# A nanobody against a RecJ OB domain-containing protein

The target was a RecJ OB domain-containing protein from Gammaproteobacteria, possibly a single domain of it: MDYEKFYKELFAPLEEKYGVLDEDTITSFVGFSAGGPVSLSKIEDKNLYVTCELAVYPDQRVSSEGLKFELFSIGSHSDDWCRTVFTAIGELSFEAELGDRHKINITGLVEGPEATDKIQLHLFSKTKIGNETYGLYEVVDV

The starting nanobody, numbered sequentially along its chain, was: QVQLQESGGGLVQAGGSLRLSCAASGSIDDDTIVGWYRQAPGKQREFVAISFKYVEYEAGSVKGRFTISRDNAKNTVYLQMNSLEPEDTAVYYCNVKQGSDEYWGQGTQVTVSA

Co-folded model of the target and the binder:
């Protein structure tokens, strides 16, 4: 699989709406698969962070909408919050079926001024890549 | 090897509540993945709820009615079941994953009468 082409296609709806992602979207898959935090791409001036190593793994569970997917946040959260929360939700996506408007309790996962009790997934886009359809879900506070 | 023992099942009228417990013979911690699954007669086993680290999540079919919780000091996992419906009738199974090891309980019957 050509991952650079894949993520360019998957992220096109985000880029159309919010602007071009900073950098080198994809060069390696070392964080999540090695037990660390997910890799993120970003649009710095929009405070947008998007995961870039979940949907390509065979074991990610298909969502209620029939999609393998990545997660993003815009405007609301630090990159540390996104790395922590998206890693946990990413891990969950390999264990359970997630979906649009599903709520997830994360009380205690993030401490301090950014502490968050519950988030909700909002389906943002569906993108056909080859014979499969992939999704982007926005992670929002409840 | 971890052994799991479910309890708290039984017969309840629709609209009622039950609390299921799952006692683990070994130590469980926040990184241990714990979950509840159920199987109705003639159907496949389905996901109900999961908890690990600081994440708790329940299936859409039981959203808002069921809550998973855990007490690691007691090595016990709970499923609080409210607003029960006849469609919730099933054998409920506790599941624990630690690394590559996965353990299942024997199940407890929940029967919800109309």
């Amino acid at each position: 699989m050509d991952y650079e082409k894949f993520y360019k296609e998957l992220f096109a709806p985000l880029e159309e709406k919010y602007g071009v992602l900073d950098e080198d979207t994809i060069t390696s898959f070392v964080g999540f698969s090695a037990g660390g935090p997910v890799s993120l791409s970003k649009i710095e001036d929009k405070n947008l962070y998007v995961t870039c190593e979940l949907a390509v793994y065979p074991d990610q569970r298909v969502s209620s909408e029939g999609l393998k997917f990545e997660l993003f946040s815009i405007g609301s959260h630090s990159d540390d919050w996104c790395r922590t929360v998206f890693t946990a939700i990413g891990e969950l996506s390999f264990e359970a079926e997630l979906g649009d408007r599903h709520k997830i309790n994360i009380t205690g996962l993030v401490e301090g001024p950014e502490a968050t009790d519950k988030i909700q997934l909002h389906l943002f886009s569906k993108t056909k890549i080859g014979n499969e359809t992939y999704g982007l879900y926005e992670v929002v506070d409840v | 090897q971890v052994q799991l023992q479910e309890s708290g099942g039984g017969l309840v009228q629709a609209g009622g509540s039950l609390r299921l417990s799952c006692a683990a013979s070994g130590s469980i911690d926040d990184d241990t993945i714990v979950g509840w699954y159920r199987q109705a007669p003639g159907k496949q086993r389905e996901f109900v709820a999961i908890s690990f680290k600081y994440v708790e999540y329940e299936a859409g079919s039981v959203k808002g009615r069921f809550t998973i919780s855990r007490d690691n000091a007691k090595n016990t996992v709970y499923l609080q079941m409210n607003s029960l419906e006849p469609e919730d009738t099933a054998v409920y199974y506790c599941n624990v994953k630690q690394g590559s090891d996965e353990y299942w309980g024997q199940g407890t019957q929940v029967t919800v009468s109309a």

All structures and binding outcomes here are computed predictions, and none has been measured.

## CDR1 and CDR2 at the target helix

With Ile33His in place, the binder was predicted to roughly match the running best, the starting design. In CDR1, Ile33 had rested against Glu95 of a target helix. Histidine kept that contact and added a hydrogen bond, while the binder's Tyr57 stopped packing against the target's Glu97. A polar partner for the glutamate seemed acceptable but brought no clear gain, so the swap was dropped.

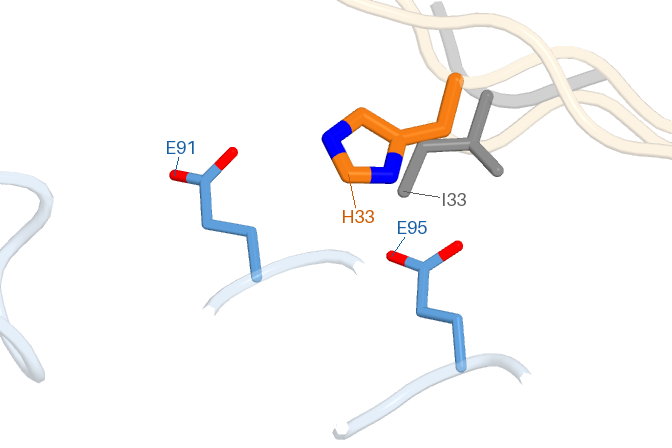
Ile33His beside the target's Glu91 and Glu95, with the old side chain in gray, the new one in orange and target residues in blue. Here and below, any dashes link polar atoms that lie close in one sampled model; only those that persist from model to model count as bonds in the text.

Carrying Ile50Arg/Tyr57Leu, the binder was expected to bind far worse than the running best. Both positions lie in CDR2, where Ile50 had touched the target's Glu95. Tyr57 had nestled among the target's Leu92, Ala96, Glu97, Leu98, His102 and Ile104, hydrogen bonding to His102 and the Glu97 backbone. Leucine cannot make those side-chain bonds, but the variant had no reliable pose, and either swap could have been responsible.

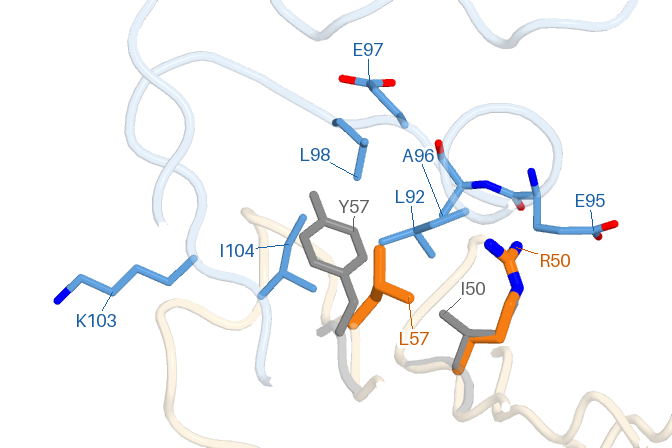
Ile50Arg/Tyr57Leu laid onto the earlier design's pose, with target residues including Leu92, Glu95, Glu97 and Ile104.

## Lys97 in CDR3 and Val55 in CDR2

The Val55Ile/Lys97Leu variant's predicted affinity fell sharply. The binder's Val55 had only grazed the target's Ala88, Leu92 and the stretch from Ile104 to Ile106. Its Lys97 had formed a salt bridge with the target's Glu95, despite lying near the target's positively charged Arg61. This step added bulk at one site and removed a charge at the other, and no dependable complex emerged.

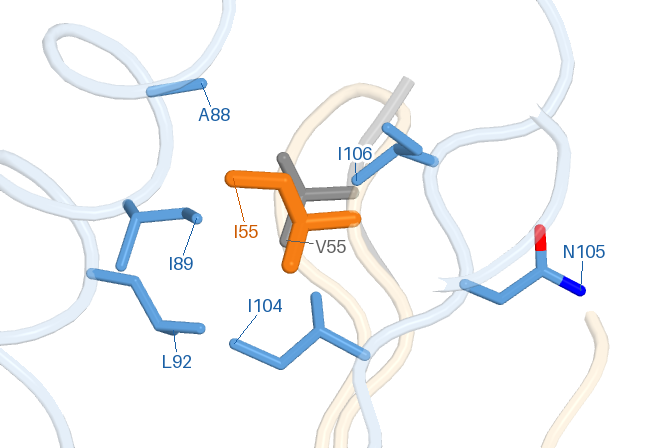
Val55Ile among target residues including Ala88, Leu92, Ile104 and Ile106.

With only Lys97Ile in place, the binder was predicted to fall far short of the running best. Again it could not be placed with confidence. Isoleucine cannot pair with the target's Glu95, so this single swap suggested that the salt bridge was worth more than any relief from repulsion by Arg61.

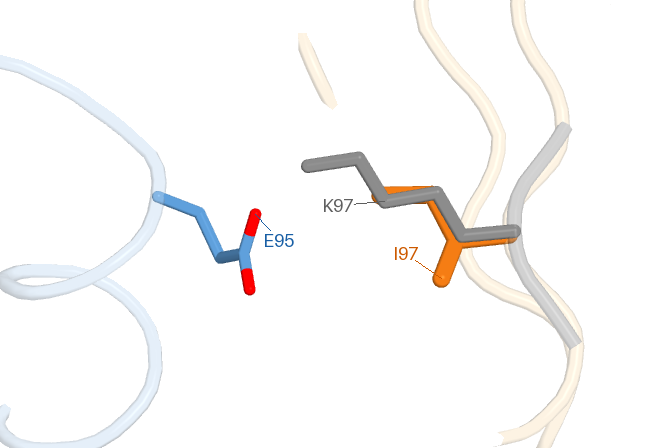
Lys97Ile laid onto the earlier design's pose, next to the target's Glu95.

Carrying Val55Ile/Lys97Tyr, the binder was modelled as binding much more weakly, with its position on the target uncertain. Tyrosine can donate a hydrogen bond but lacks lysine's charge. Losing the bridge to the target's Glu95 could explain all three results at binder position 97, which left the effect of Ile55 unknown.

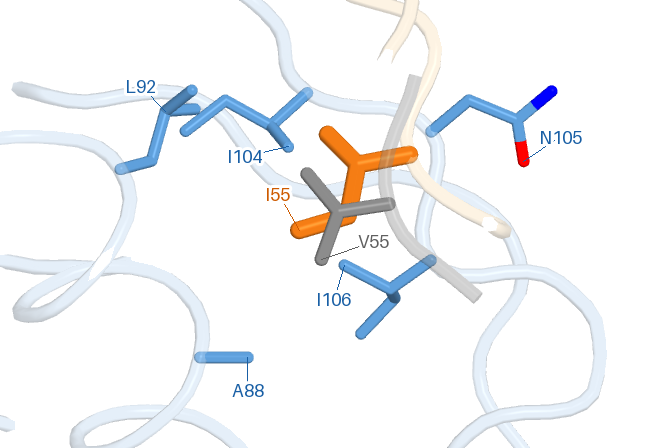
Val55Ile with the target's Ala88, Leu92, Ile104, Asn105 and Ile106.

## CDR2 along the target strand

The Ile50Arg/Glu56Asn variant's computed affinity dropped steeply, and no convincing pose was found. The binder's Glu56 had made a backbone-to-backbone hydrogen bond with Asn105 in a target strand, which asparagine could in principle also make. Suspicion therefore leaned toward Arg50, perhaps too long for the space Ile50 filled beside the target's Glu95, though it was never tested alone.

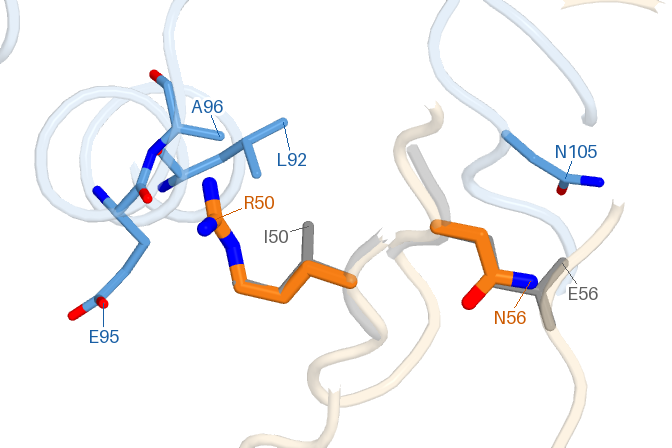
Ile50Arg/Glu56Asn laid onto the earlier design's pose, with the target's Leu92, Glu95, Ala96 and Asn105.

With Tyr54Gly/Glu56Thr in place, the binder was predicted to perform about as well as the running best. Tyr54 had lain against the target loop at Gly108 and Leu109, whereas glycine only brushed Asn105 through Thr107. Thr56 preserved the backbone bond to Asn105. Elsewhere, the binder's Lys97 gained packing on the target's Glu95, and Tyr57 lost its packing on the target's Glu97. The ring at 54 appeared dispensable in this pairing, but the starting design stayed the running best.

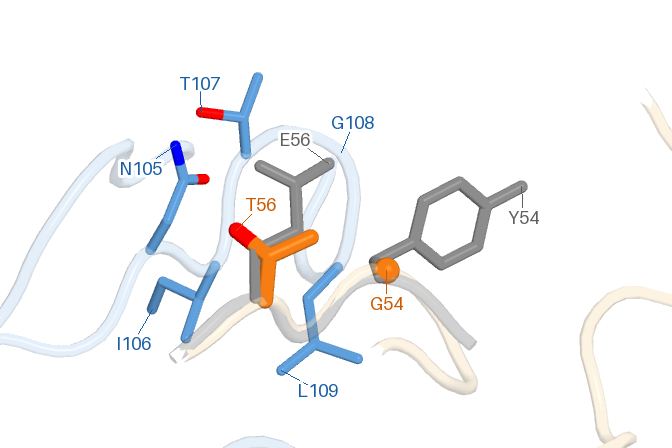
Tyr54Gly/Glu56Thr along the target segment from Asn105 to Leu109.

## CDR1 and the helix glutamates

Carrying Ile33Lys, the binder was predicted to bind better than the running best. Where isoleucine had simply touched the target's Glu95, lysine packed against both Glu91 and Glu95 and formed a salt bridge with each. These glutamates sit one helical turn apart, so a long, positive side chain can reach both, which probably explains why lysine helped where histidine had not. Although the binder's Tyr57 again lost its packing on the target's Glu97, this variant became the running best.

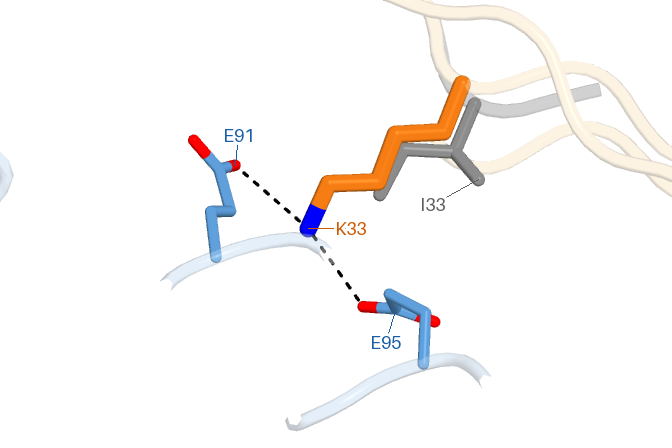
Ile33Lys facing the target's Glu91 and Glu95.

## CDR2 from Phe52 to Tyr57

The Tyr54Trp/Val55Leu variant's predicted affinity decreased greatly. Trp54 lay on the target's Gly108 and Leu109 just as tyrosine had, and Leu55 pressed on Ala88, Leu92 and Ile104, which valine had only skimmed. The contacts did not explain the loss, though crowding by two larger side chains was one possibility.

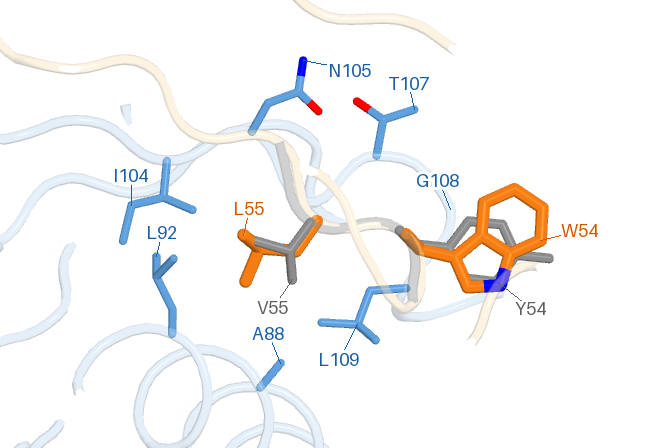
Tyr54Trp/Val55Leu with target residues including Ala88, Leu92, Ile104, Gly108 and Leu109.

With Val55Gly in place, the binder was expected to underperform the running best by a wide margin, and it had no trustworthy pose. Valine's light contacts around the target's Leu92 and Ile104 had made it look unimportant. Its small, branched side chain may instead have filled a snug hydrophobic space, or steadied the backbone next to the bond with the target's Asn105.

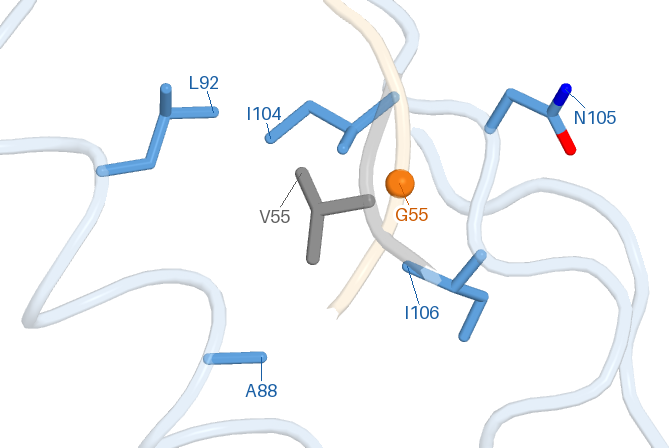
Val55Gly near the target's Ala88, Leu92, Ile104, Asn105 and Ile106.

Carrying Tyr57Gly, the binder was predicted to bind far worse, and its placement was again unresolved. This swap removed the ring that had packed against the target's Leu92, Ala96, Leu98 and Ile104, along with the side chain's capacity to hydrogen bond to His102 and the Glu97 backbone. Tyr57 looked like an anchor, suited to a hydrophobic pocket with polar partners at its edge.

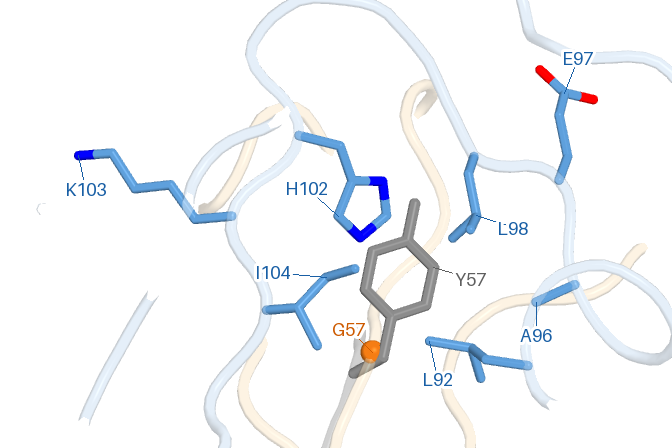
Tyr57Gly with target residues including Leu92, Ala96, Glu97, Leu98, His102 and Ile104.

The Lys53Arg/Tyr54Asp variant's modelled affinity was much lower. Arg53 retained lysine's salt bridge to the target's Glu91, and Asp54 still touched Gly108 and Leu109, so the contacts offered no clear cause. A negative charge may sit badly against that nonpolar loop, but the two swaps were not separated.

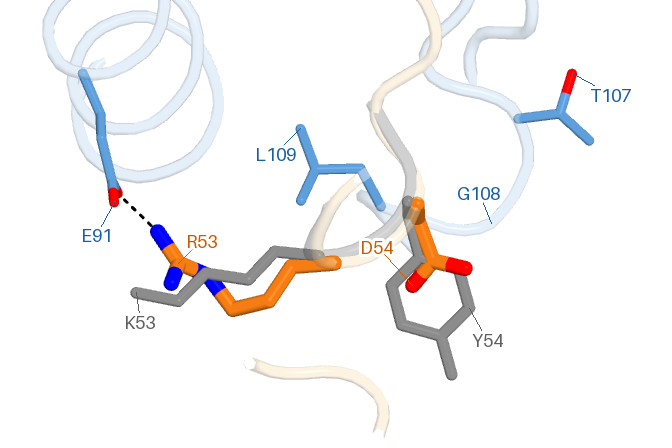
Lys53Arg/Tyr54Asp with the target's Glu91, Thr107, Gly108 and Leu109.

With Tyr54Phe/Glu56Gln in place, the binder was predicted to outperform the running best, and both swaps were carried forward alongside Lys33. The contacts were unchanged: Phe54 rested on the target's Gly108 and Leu109, and Gln56 kept the backbone bond to Asn105. Shedding a hydroxyl beside a nonpolar loop may have helped, as may removing a negative charge near an acidic target. Neither swap could be credited alone.

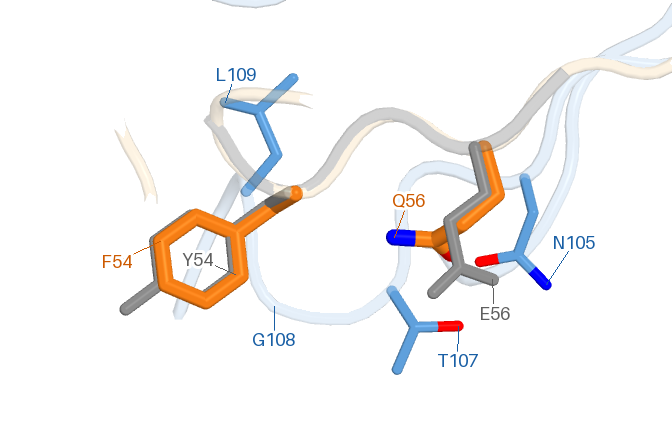
Tyr54Phe/Glu56Gln beside the target's Asn105, Thr107, Gly108 and Leu109.

Carrying Phe52Leu/Gln56Thr, the binder was expected to bind far less well than the running best. Phe52 had covered both Glu91 and Leu92 on the target helix, but leucine reached only Glu91, and the binder's Lys33 lost its packing and salt bridge with that glutamate. Thr56 kept the backbone bond to the target's Asn105 and even added another hydrogen bond to it. Since Thr56 had been tolerated in an earlier pairing, the missing ring was the likelier cause.

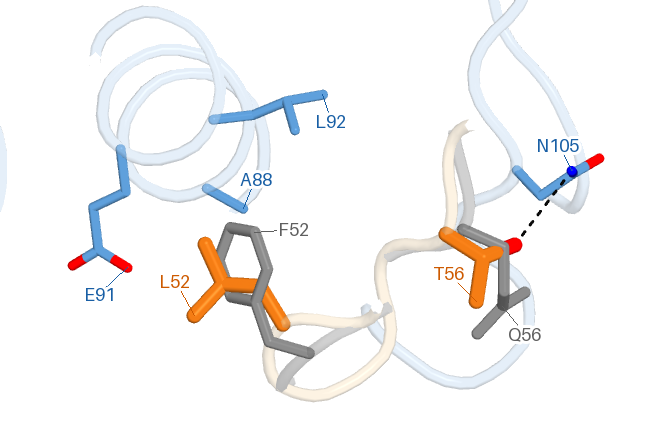
Phe52Leu/Gln56Thr with the target's Ala88, Glu91, Leu92 and Asn105.

## Positions 33, 50 and 57 around the target's Glu95

The Lys33Asn variant's predicted affinity decreased relative to the running best. Short, neutral asparagine made only faint contact with the target's Glu95 and gave up both of lysine's salt bridges. Together with the histidine result, this suggested that the site rewarded reach and positive charge more than polarity alone.

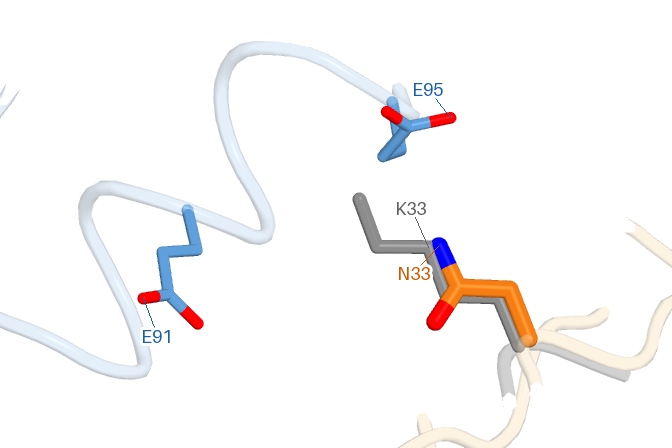
Lys33Asn opposite the target's Glu91 and Glu95.

With Ile50Lys/Tyr57Trp in place, the binder was predicted to trail the running best by far, with no credible pose. Tryptophan is bulkier than tyrosine and lacks its hydroxyl, so it may have fitted poorly by the target's Leu98 and His102. Lys50 replaced isoleucine's packing on the target's Glu95 with a charged side chain, near a glutamate already paired with the binder's Lys33 and Lys97. Either swap could have done the damage.

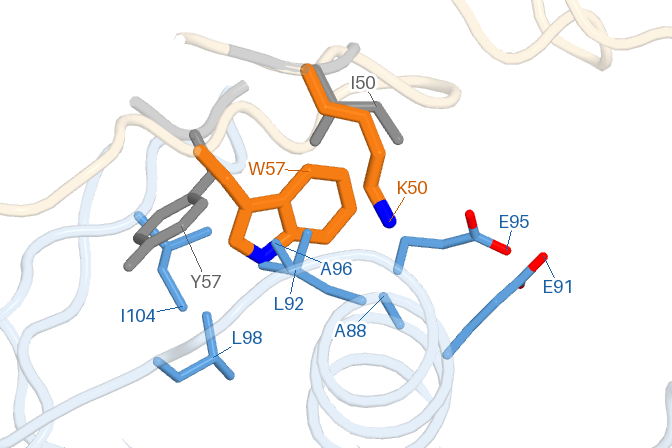
Ile50Lys/Tyr57Trp laid onto the earlier design's pose, with target residues including Leu92, Glu95, Leu98 and Ile104.

## What this target wants from a binder

The overall best design carried Ile33Lys/Tyr54Phe/Glu56Gln and was predicted to bind better than the start, with a confidently modelled interface.

Its sequence was: QVQLQESGGGLVQAGGSLRLSCAASGSIDDDTKVGWYRQAPGKQREFVAISFKFVQYEAGSVKGRFTISRDNAKNTVYLQMNSLEPEDTAVYYCNVKQGSDEYWGQGTQVTVSA

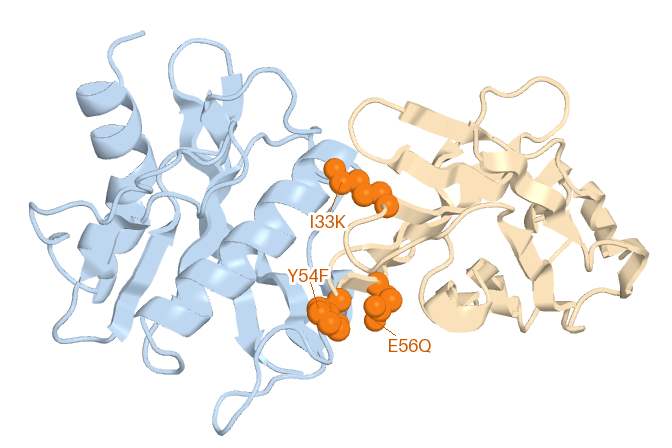
The whole final complex, with the target in pale blue, the binder in pale orange and the side chains that differ from the start as orange spheres.

The predictions favored positive charge aimed at the target's Glu91 and Glu95. The binder's Lys33 bridged both, Lys53 paired with Glu91, and Lys97 paired with Glu95. Neutral replacements for Lys33 or Lys97 are best avoided. Extra charge was no general recipe, however: every variant with arginine or lysine in place of Ile50 fared much worse, though always alongside another swap.

They also favored a closely fitted hydrophobic contact around the target's Leu92. On the binder, that meant tyrosine at 57 for its ring and hydrogen bonds, a compact valine at 55, and probably an aromatic ring at 52, with the framework's Phe47 resting on the target's Ala96. Glycine at either 55 or 57 was very costly, and no variant with a larger residue there did well.

Binder positions 54 and 56 allowed more freedom. Phenylalanine on the target's Gly108 and Leu109, paired with neutral glutamine keeping the backbone bond to Asn105, was the best combination modelled, while tryptophan and aspartate at 54 appeared only in much weaker pairs. Across the interface, the predictions favored side chains matched in size and charge to their site over ones that simply touched more of the target.